The target is the Lgt1 glycosyltransferase domain-containing protein from Legionella.

Target sequence: MTYNFNPHRHVKIWLSKDKDSFLNLENRVRLVKMRDDNPEDEITFIYDSSLLSARAQLELQTFCKQYGIIAKDVRTEIIPFCATDNQQTLIALYEDEIGNLDTGGNLAAASDILRWLKPVYDSGIYSDFDI

Starting antibody Fv, numbered sequentially along each chain: VH: QVQLQQSGAELARPGASVKLSCKASGYTSGYLVISWVKQRTGQGLEWIGENDFTQSKTYHNEKFRGKATLTADKSSSTAYVQLSSLTSEDSAVYFCARIPFYGQVHYWGQGTLVTVSA VL: DVLMTQTPLSLPVSLGDQASISCRSSQSLVDLLFDDFLEWYLQKPGQSPKLLIYKGSNRASGVPDRFSGSGSGTDFTLKISRVEAEDLGVYYCFQTLYDSLTFGGGTKLEIK

In silico complex, binder last:
């Protein structure tokens, strides 16, 4: 497991439990502050489109464009590039967490699983929204 | 520091095409978006569109659809605008600019003069 | 497209005067986070435009404090408290909220 260490490349992950909101207002403000504090840095926001309505996905894309944030969809830009046995095992665990939210699935656990996938950790240095 | 170097002045006849270049240098991160702006002599500024090198996307002003074609070479950090079917209305200075999404720090090229003369 | 209307088109001044330039947009430039996506530029003759103000009121690095931006939503104002010779040129407002970015028509600041 190897991070490509670059202090000017940042990764945020948010798996929304509200299909009509891609990110709550408090964390949108935090993401904009990161952009303000780091005007030249690369900021990547990782999300799962399967958790969002079409309207929320449009709002996500608009927000990211406005603040120069790279939006990466787990479904189209992460999972398809994960071919190893270990990656497939992690994806199966990830799918189990998001598919069973009513019966013990946990979005925080699912987010932690994504951090082990190479397409995710190759995008930059991960940090939580509340630091 | 970031610098934007534009190609030299162009003299063309009506109906021809020209391709202008804008090379970015001095970047240490991978995020790069280059806009193109048109200014006719004695007139205002018009945004043509932009290349997002990081996401490999291009955005166009609809007014310039069919007139201006934006392309980019990520490996050389160079943006291009090709102006087709030139008329006298295309005579202008064309600037490239790095306009960060949020408007904080901007870098502008020196401009390229295009003159369309019969 | 968002129409950006600047007034006046020409603003003759004497050095030391206060100058005021208005920019009005056909649609609101404030987003859900209350940021105004409005910038002010100065273009001196023969030069590329230079950023003065971003987010409606924030001075860019190196811009003297005699420049101030105010307003929100659809109505914005740029003020110069004491005009100096280096301030002469054409001022543009510029919106960055919508997919097609638009400049105002410009205001020429010139000596009487």
């Amino acid at each position: 497991m190897t991070y490509n260490f670059n202090p000017h490349r940042h990764v945020k992950i948010w798996l929304s439990k509200d299909k009509d909101s891609f990110l709550n207002l408090e964390n949108r403000v935090r993401l904009v502050k990161m952009r303000d504090d780091n005007p030249e840095d690369e900021i990547t926001f990782i999300y799962d489109s399967s958790l969002l309505s079409a309207r929320a996905q449009l709002e996500l894309q608009t927000f990211c464009k406005q603040y120069g944030i790279i939006a990466k969809d787990v479904r189209t830009e992460i999972i398809p590039f994960c071919a190893t046995d270990n990656q497939q095992t992690l994806i199966a665990l990830y799918e189990d967490e998001i598919g069973n939210l009513d019966t013990g699935g946990n979005l925080a656990a699912a987010s932690d699983i994504l951090r082990w996938l190479k397409p995710v950790y190759d995008s930059g240095i991960y940090s939580d929204f509340d630091i | 520091q970031v610098q934007l170097q534009q190609s030299g002045a162009e003299l063309a006849r009506p109906g021809a095409s020209v391709k202008l270049s804008c090379k970015a240098s001095g970047y240490t991160s991978g995020y790069l978006v280059i806009s193109w702006v048109k200014q006719r002599t004695g007139q205002g500024l018009e945004w043509i569109g932009e290349n997002d090198f990081t996401q490999s996307k291009t955005y166009h002003n609809e007014k310039f659809r069919g007139k201006a074609t934006l392309t980019a070479d990520k490996s050389s950090s160079t943006a291009y605008v090709q102006l087709s079917s030139l008329t006298s209305e295309d005579s202008a200075v064309y600037f490239c600019a790095r306009i960060p999404f949020y408007g904080q720090v901007h870098y502008w090229g020196q401009g390229t003069l295009v003159t369309v003369s019969a | 497209d968002v129409l950006m209307t600047q007034t006046p088109l020409s603003l003759p001044v004497s050095l030391g005067d206060q100058a005021s330039i208005s920019c009005r947009s056909s649609q609101s430039l404030v987003d859900l986070l209350f940021d105004d996506f409005l910038e002010w530029y100065l273009q001196k003759p023969g030069q590329s435009p230079k950023l003065l103000i971003y987010k409606g009121s924030n001075r860019a690095s190196g811009v003297p404090d005699r420049f101030s931006g105010s307003g929100s939503g659809t109505d914005f104002t740029l003020k110069i408290s004491r005009v100096e010779a280096e301030d002469l040129g054409v001022y543009y407002c510029f919106q960055t909220l919508y997919d097609s970015l638009t400049f105002g028509g410009g205001t020429k600041l010139e000596i009487k």

All structures and binding changes described here are computational predictions, not experimental observations.

## Mutant 1

Heavy-chain glutamine 104 to tyrosine is paired with light-chain leucine 33 to alanine. The glutamine grazes target Asp36 and Pro39, while the leucine rests against target Arg28, Val32, Phe63 and Tyr67. The pair is computed to be unfavorable. The tyrosine fits more closely, but the alanine retains only target Tyr67, so lost hydrophobic contact probably outweighs the gain.

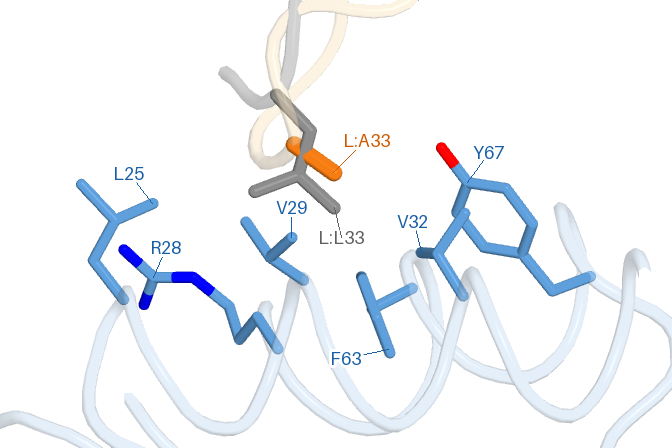
Light-chain leucine 33 to alanine near target Val32 and Tyr67, with the old side chain gray, the new orange and target residues blue. Each close-up shows one of several predicted models, with close polar atoms joined by dashes; the discussion ignores those that don't recur across predictions.

## Mutant 2

Heavy-chain glutamine 55 to leucine alters a marginal contact around target Ile70, and light-chain lysine 55 to asparagine replaces the salt-bridge partner of target Asp36. The result is computed to be strongly unfavorable. No reliable pose emerges, so losing the charge pair is only a possible cause.

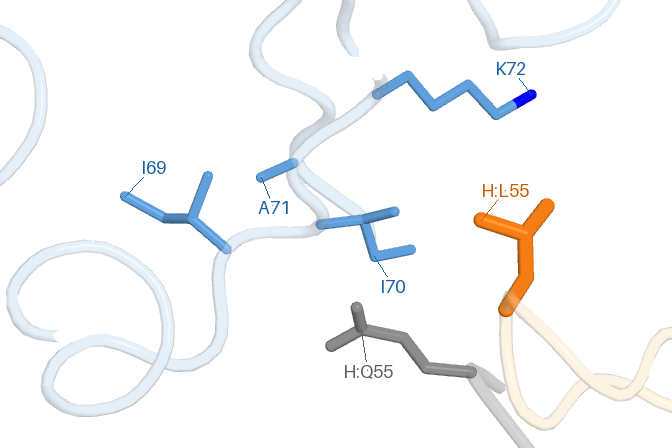
Heavy-chain glutamine 55 to leucine near target Ile69, Ile70 and Ala71.

## Mutant 3

The heavy-chain substitutions are phenylalanine 101 to aspartate and tyrosine 102 to tryptophan. Both original rings touch target Tyr67, and the phenylalanine also meets target Arg35 and Gly68. Their replacement is computed to be neutral and is not kept. The tryptophan takes over these contacts and the aspartate pairs with target Lys65, perhaps offsetting a lost salt bridge between heavy-chain Arg98 and target Glu40.

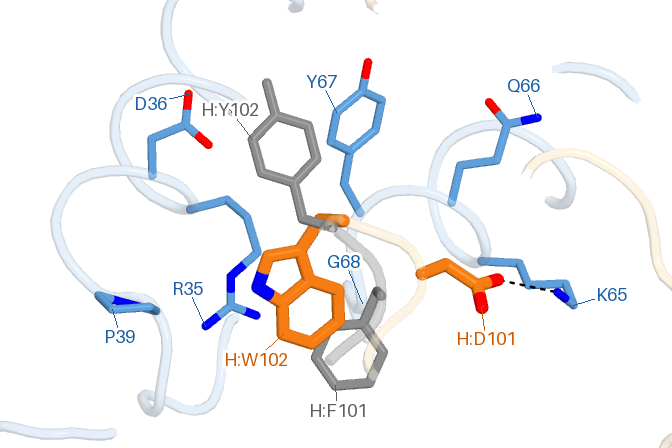
Heavy-chain phenylalanine 101 to aspartate and tyrosine 102 to tryptophan near target Arg35, Lys65 and Tyr67.

## Mutant 4

Heavy-chain threonine 54 to serine trims a residue touching target Ile70, while light-chain leucine 33 to valine shortens one touching target Arg28, Val32, Phe63 and Tyr67. The template stays, as the mutant is computed to be neutral. The serine hardly reaches its neighbor, but the valine exchanges target Phe63 for Val29, apparently preserving enough nonpolar contact.

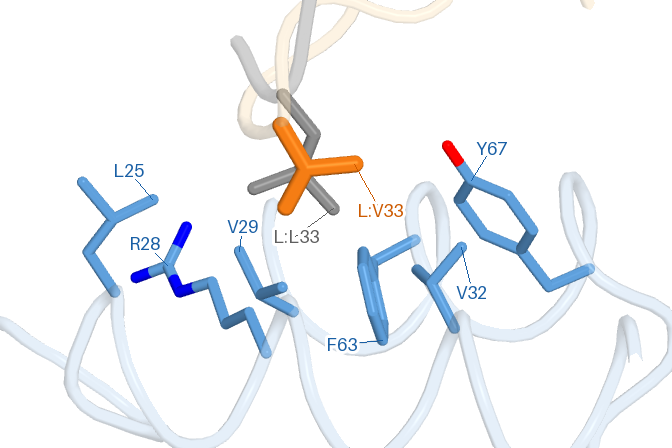
Light-chain leucine 33 to valine near target Val29 and Phe63.

## Mutant 5

Heavy-chain serine 29 to asparagine accompanies heavy-chain phenylalanine 101 to proline. The serine hydrogen-bonds to the target Glu40 backbone, and the ring covers target Arg35, Tyr67 and Gly68. This mutant is computed to be neutral and is set aside. Both new residues make only glancing contacts, suggesting that neither original side chain is essential.

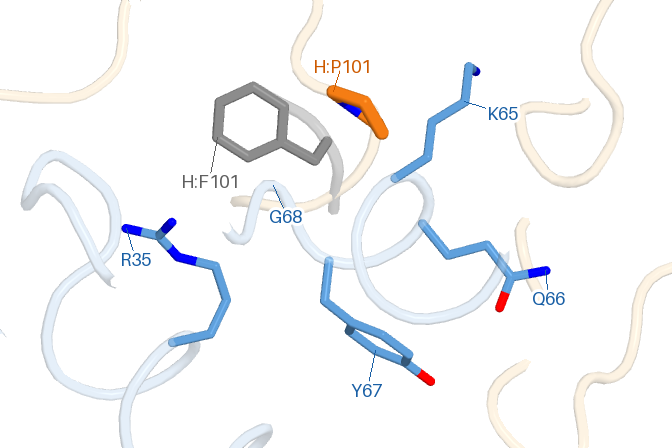
Heavy-chain phenylalanine 101 to proline near target Arg35, Gln66 and Tyr67.

## Mutant 6

Heavy-chain serine 29 to asparagine, at the hydrogen bond to target Glu40, now joins light-chain leucine 33 to valine, at the patch around target Val32. Together they are computed to be favorable, and both enter the template. The valine again reaches target Val29, while heavy-chain Tyr31 gains a backbone hydrogen bond with target Glu40. That bond may help, but neither substitution earns sole credit, since each also appears in a neutral pair.

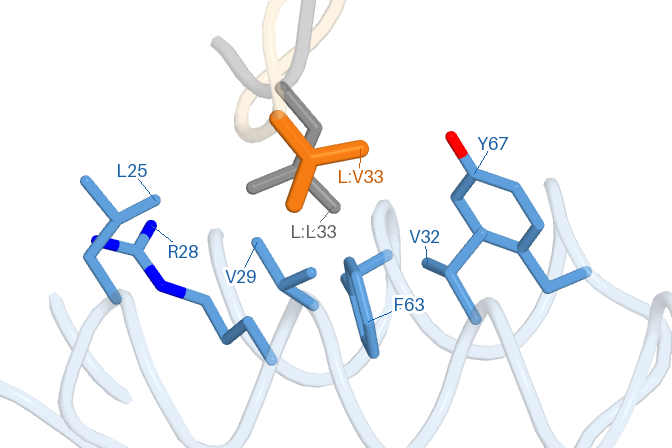
Light-chain leucine 33 to valine near target Arg28, Val29 and Val32.

## Mutant 7

Heavy-chain threonine 54 to histidine and heavy-chain tyrosine 59 to glutamate replace residues lying against target Glu42 and Lys65, respectively. The combination is computed to be unfavorable. Both contacts loosen, a likely cause, and the glutamate forms no salt bridge despite the nearby lysine.

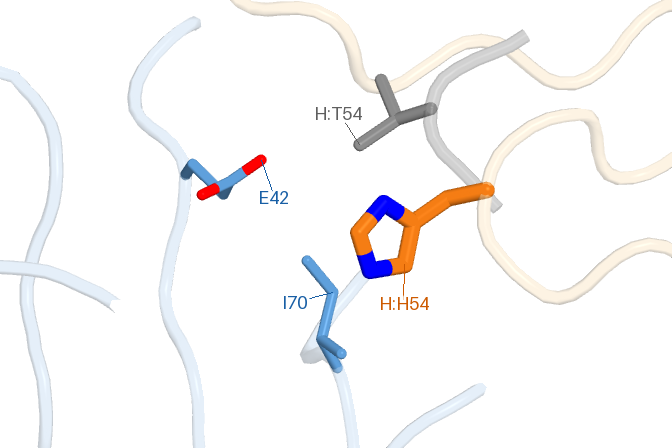
Heavy-chain threonine 54 to histidine near target Glu42 and Ile70.

## Mutant 8

Heavy-chain glycine 30 to asparagine comes with heavy-chain tyrosine 59 to glutamine. The glycine skims target Glu40, and the tyrosine leans on target Lys65. The effect is computed to be unfavorable. Although the asparagine hydrogen-bonds to target Glu42, the glutamine finds no stable partner and heavy-chain Tyr31 loses its backbone bond, which together plausibly cost more.

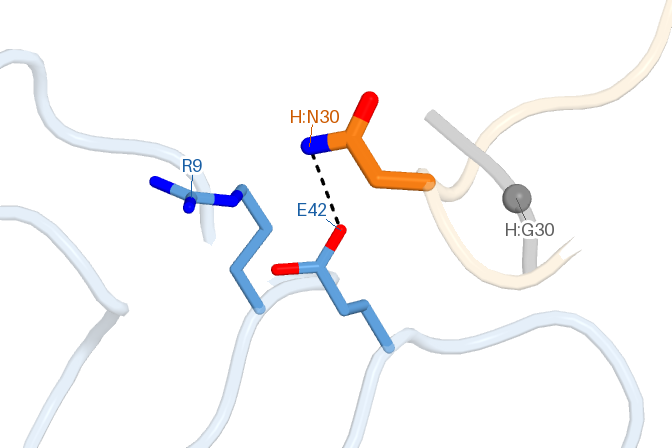
Heavy-chain glycine 30 to asparagine near target Arg9 and Glu42, with the old binder superimposed on the new pose.

## Mutant 9

Heavy-chain tyrosine 59 to arginine changes the neighbor of target Lys65, and light-chain valine 33 to aspartate changes that of target Arg28, Val29, Val32 and Tyr67. This pairing is computed to be highly unfavorable and yields no dependable pose. Repulsion between arginine and lysine, or the cost of burying a carboxylate beside valines, could be responsible.

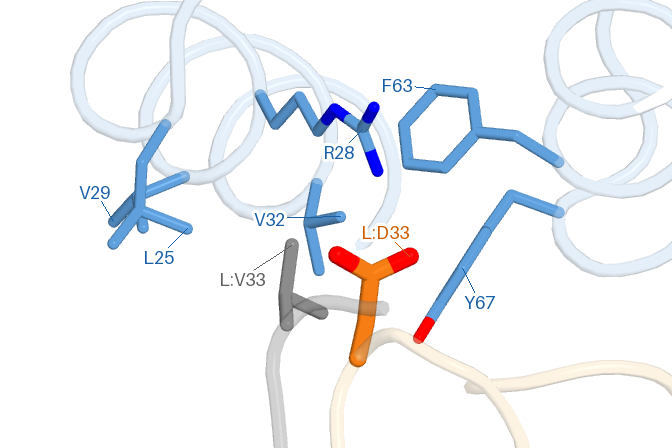
Light-chain valine 33 to aspartate near target Val29, Val32 and Tyr67.

## Mutant 10

Heavy-chain tyrosine 31 to asparagine is combined with light-chain phenylalanine 34 to leucine. Besides its backbone bond, the tyrosine contacts target Gly68 and Ile70; the phenylalanine touches target Leu25. The substitutions are computed to be unfavorable. The asparagine bonds to the backbone of target Gly68 instead of Glu40, and the leucine makes no lasting contact, so either ring may supply useful reach.

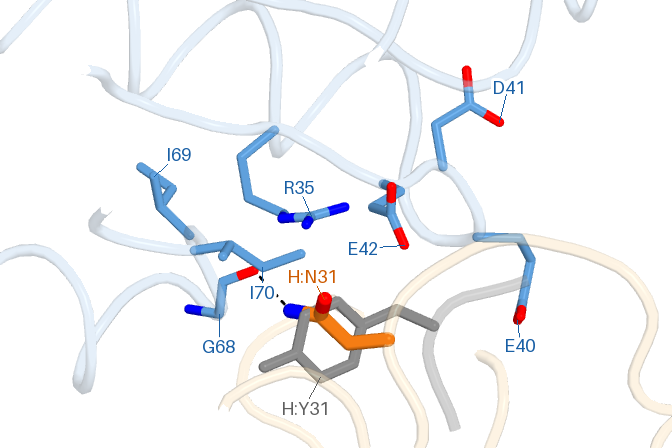
Heavy-chain tyrosine 31 to asparagine near target Glu40, Gly68 and Ile70.

## Mutant 11

Heavy-chain phenylalanine 101 to proline returns alongside light-chain aspartate 31 to serine. The ring lies along target Gln66 through Gly68, and the aspartate hydrogen-bonds to target Tyr67. The mutant is computed to be favorable and becomes the template. The serine keeps that bond, possibly at a lower cost of shedding water. The proline makes little contact, but heavy-chain Tyr102 now reaches target Pro39, and light-chain Leu32 reaches target Glu59.

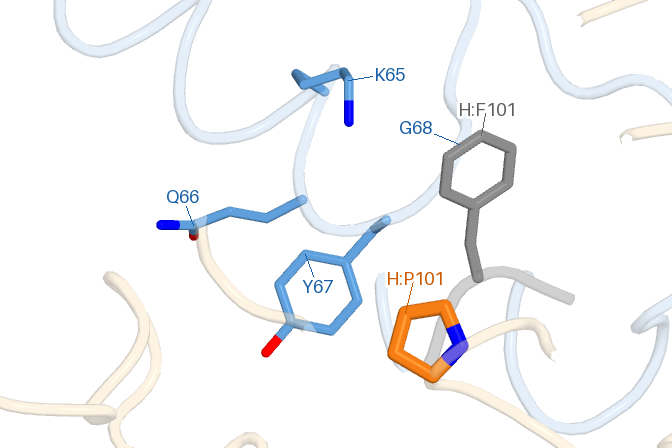
Heavy-chain phenylalanine 101 to proline near target Gln66, Tyr67 and Gly68.

## Mutant 12

Heavy-chain tyrosine 102 to aspartate and light-chain serine 31 to glutamine alter two partners of target Tyr67, the first also touching target Arg35 and Pro39. The outcome is computed to be very unfavorable. The new aspartate sits near target Asp36, suggesting repulsion. The glutamine bonds to target Gln66 instead, and adjacent light-chain residues lose contacts, which may add to the penalty.

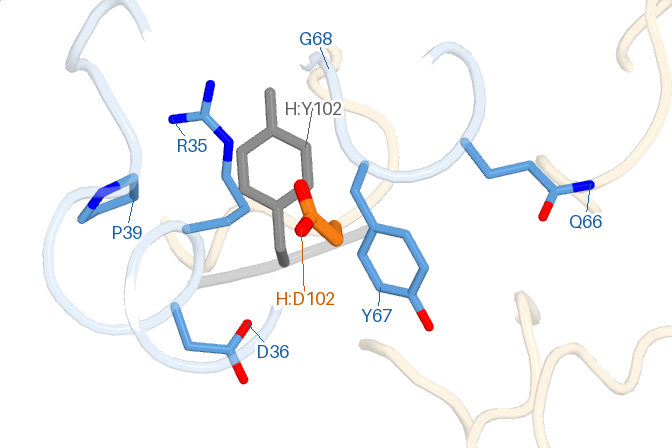
Heavy-chain tyrosine 102 to aspartate near target Arg35, Asp36 and Tyr67.

## Mutant 13

The light-chain substitutions are valine 33 to isoleucine and phenylalanine 34 to leucine. The valine contacts target Arg28, Val29, Val32 and Tyr67, and the ring meets target Leu25. These changes are computed to be unfavorable. The isoleucine trades target Val29 for Leu25, while the leucine again disengages. The parallel with mutant 10 implicates loss of the ring without isolating it.

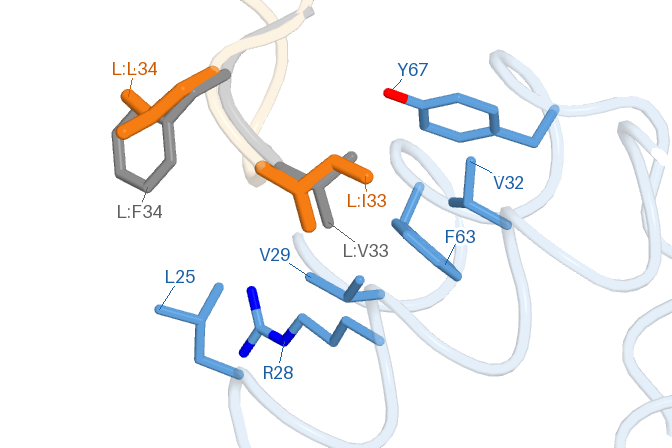
Light-chain valine 33 to isoleucine and phenylalanine 34 to leucine near target Leu25 and Val29.

## Mutant 14

Light-chain leucine 32 to aspartate accompanies light-chain aspartate 99 to leucine. The original leucine touches target Glu59 and Phe63, and the original aspartate brushes target Lys65. The exchange is computed to be neutral, leaving the template unchanged. Light-chain Asp32 forms a salt bridge with target Arg28, a gain perhaps canceled by removing the acid near the lysine.

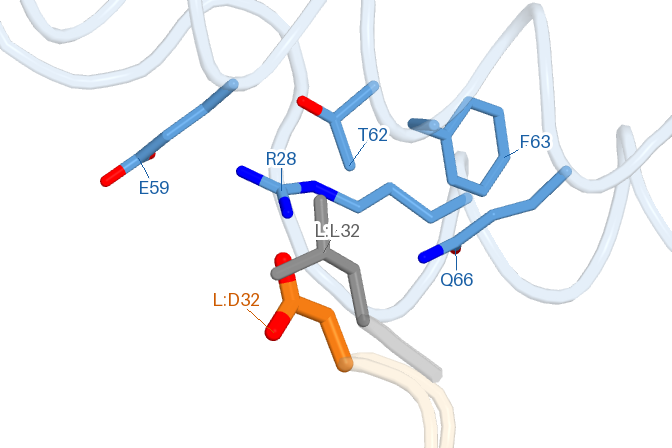
Light-chain leucine 32 to aspartate near target Arg28, Glu59 and Phe63.

## Mutant 15

Heavy-chain proline 101 to arginine replaces a faint contact with target Gln66, and light-chain leucine 32 to aspartate again replaces contacts with target Glu59 and Phe63. The pair is computed to be favorable and is retained. The salt bridge to target Arg28 recurs, and heavy-chain Tyr102 gains a hydrogen bond to target Asp36; both may contribute. The arginine lies against the like-charged target Lys65, so its own contacts do not readily explain the result.

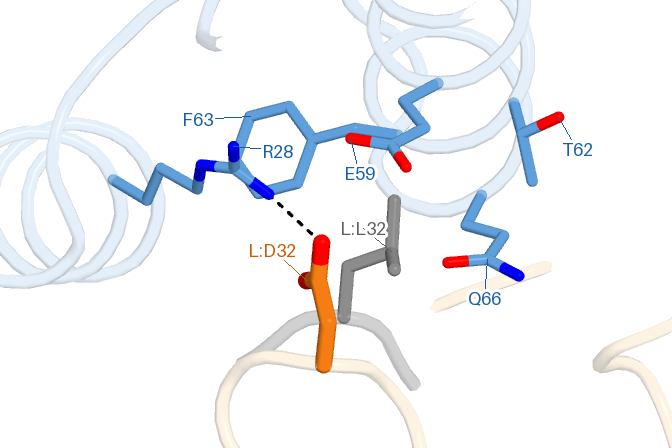
Light-chain leucine 32 to aspartate beside target Arg28, Glu59 and Phe63.

## Final design and target preferences

Mutant 15 is the best design overall, with predicted binding far more favorable than at the start. It carries heavy-chain Asn29 and Arg101 and light-chain Ser31, Asp32 and Val33.

Final sequence: VH: QVQLQQSGAELARPGASVKLSCKASGYTNGYLVISWVKQRTGQGLEWIGENDFTQSKTYHNEKFRGKATLTADKSSSTAYVQLSSLTSEDSAVYFCARIPRYGQVHYWGQGTLVTVSA VL: DVLMTQTPLSLPVSLGDQASISCRSSQSLVSDVFDDFLEWYLQKPGQSPKLLIYKGSNRASGVPDRFSGSGSGTDFTLKISRVEAEDLGVYYCFQTLYDSLTFGGGTKLEIK

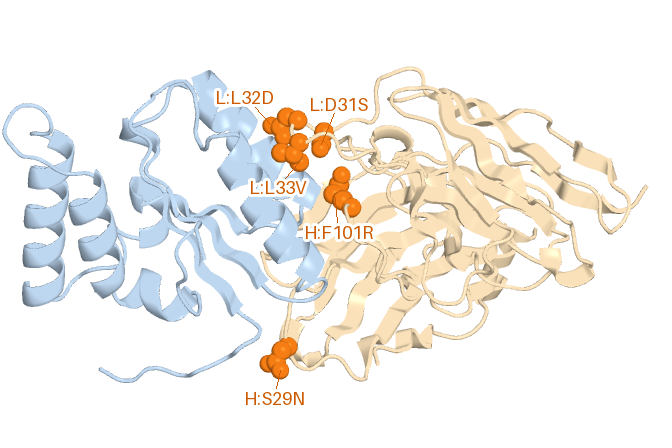
The final complex, with the target pale blue, the binder pale orange and side chains that differ from the start as orange spheres.

The predictions favor surrounding target Tyr67, with hydrogen bonds from small polar residues at light-chain 31 and 35 and a ring at light-chain 37. The adjoining target helix suits valine or leucine at light-chain 33 and, in the final combination, an acid at light-chain 32 facing target Arg28. Heavy-chain tyrosines carry much of the remaining interface: Tyr31 at target Glu40 and Ile70, Tyr59 at target Lys65, and Tyr102 at target Arg35 and Asp36. Heavy-chain 101 accepts varied chemistry.

The predictions disfavor alanine or aspartate at light-chain 33, leucine at light-chain 34, an acid at heavy-chain 102, and the tested replacements of heavy-chain Tyr31, heavy-chain Tyr59 and position 55 in both chains. Because every mutant carries two substitutions, these single-position preferences remain inferences.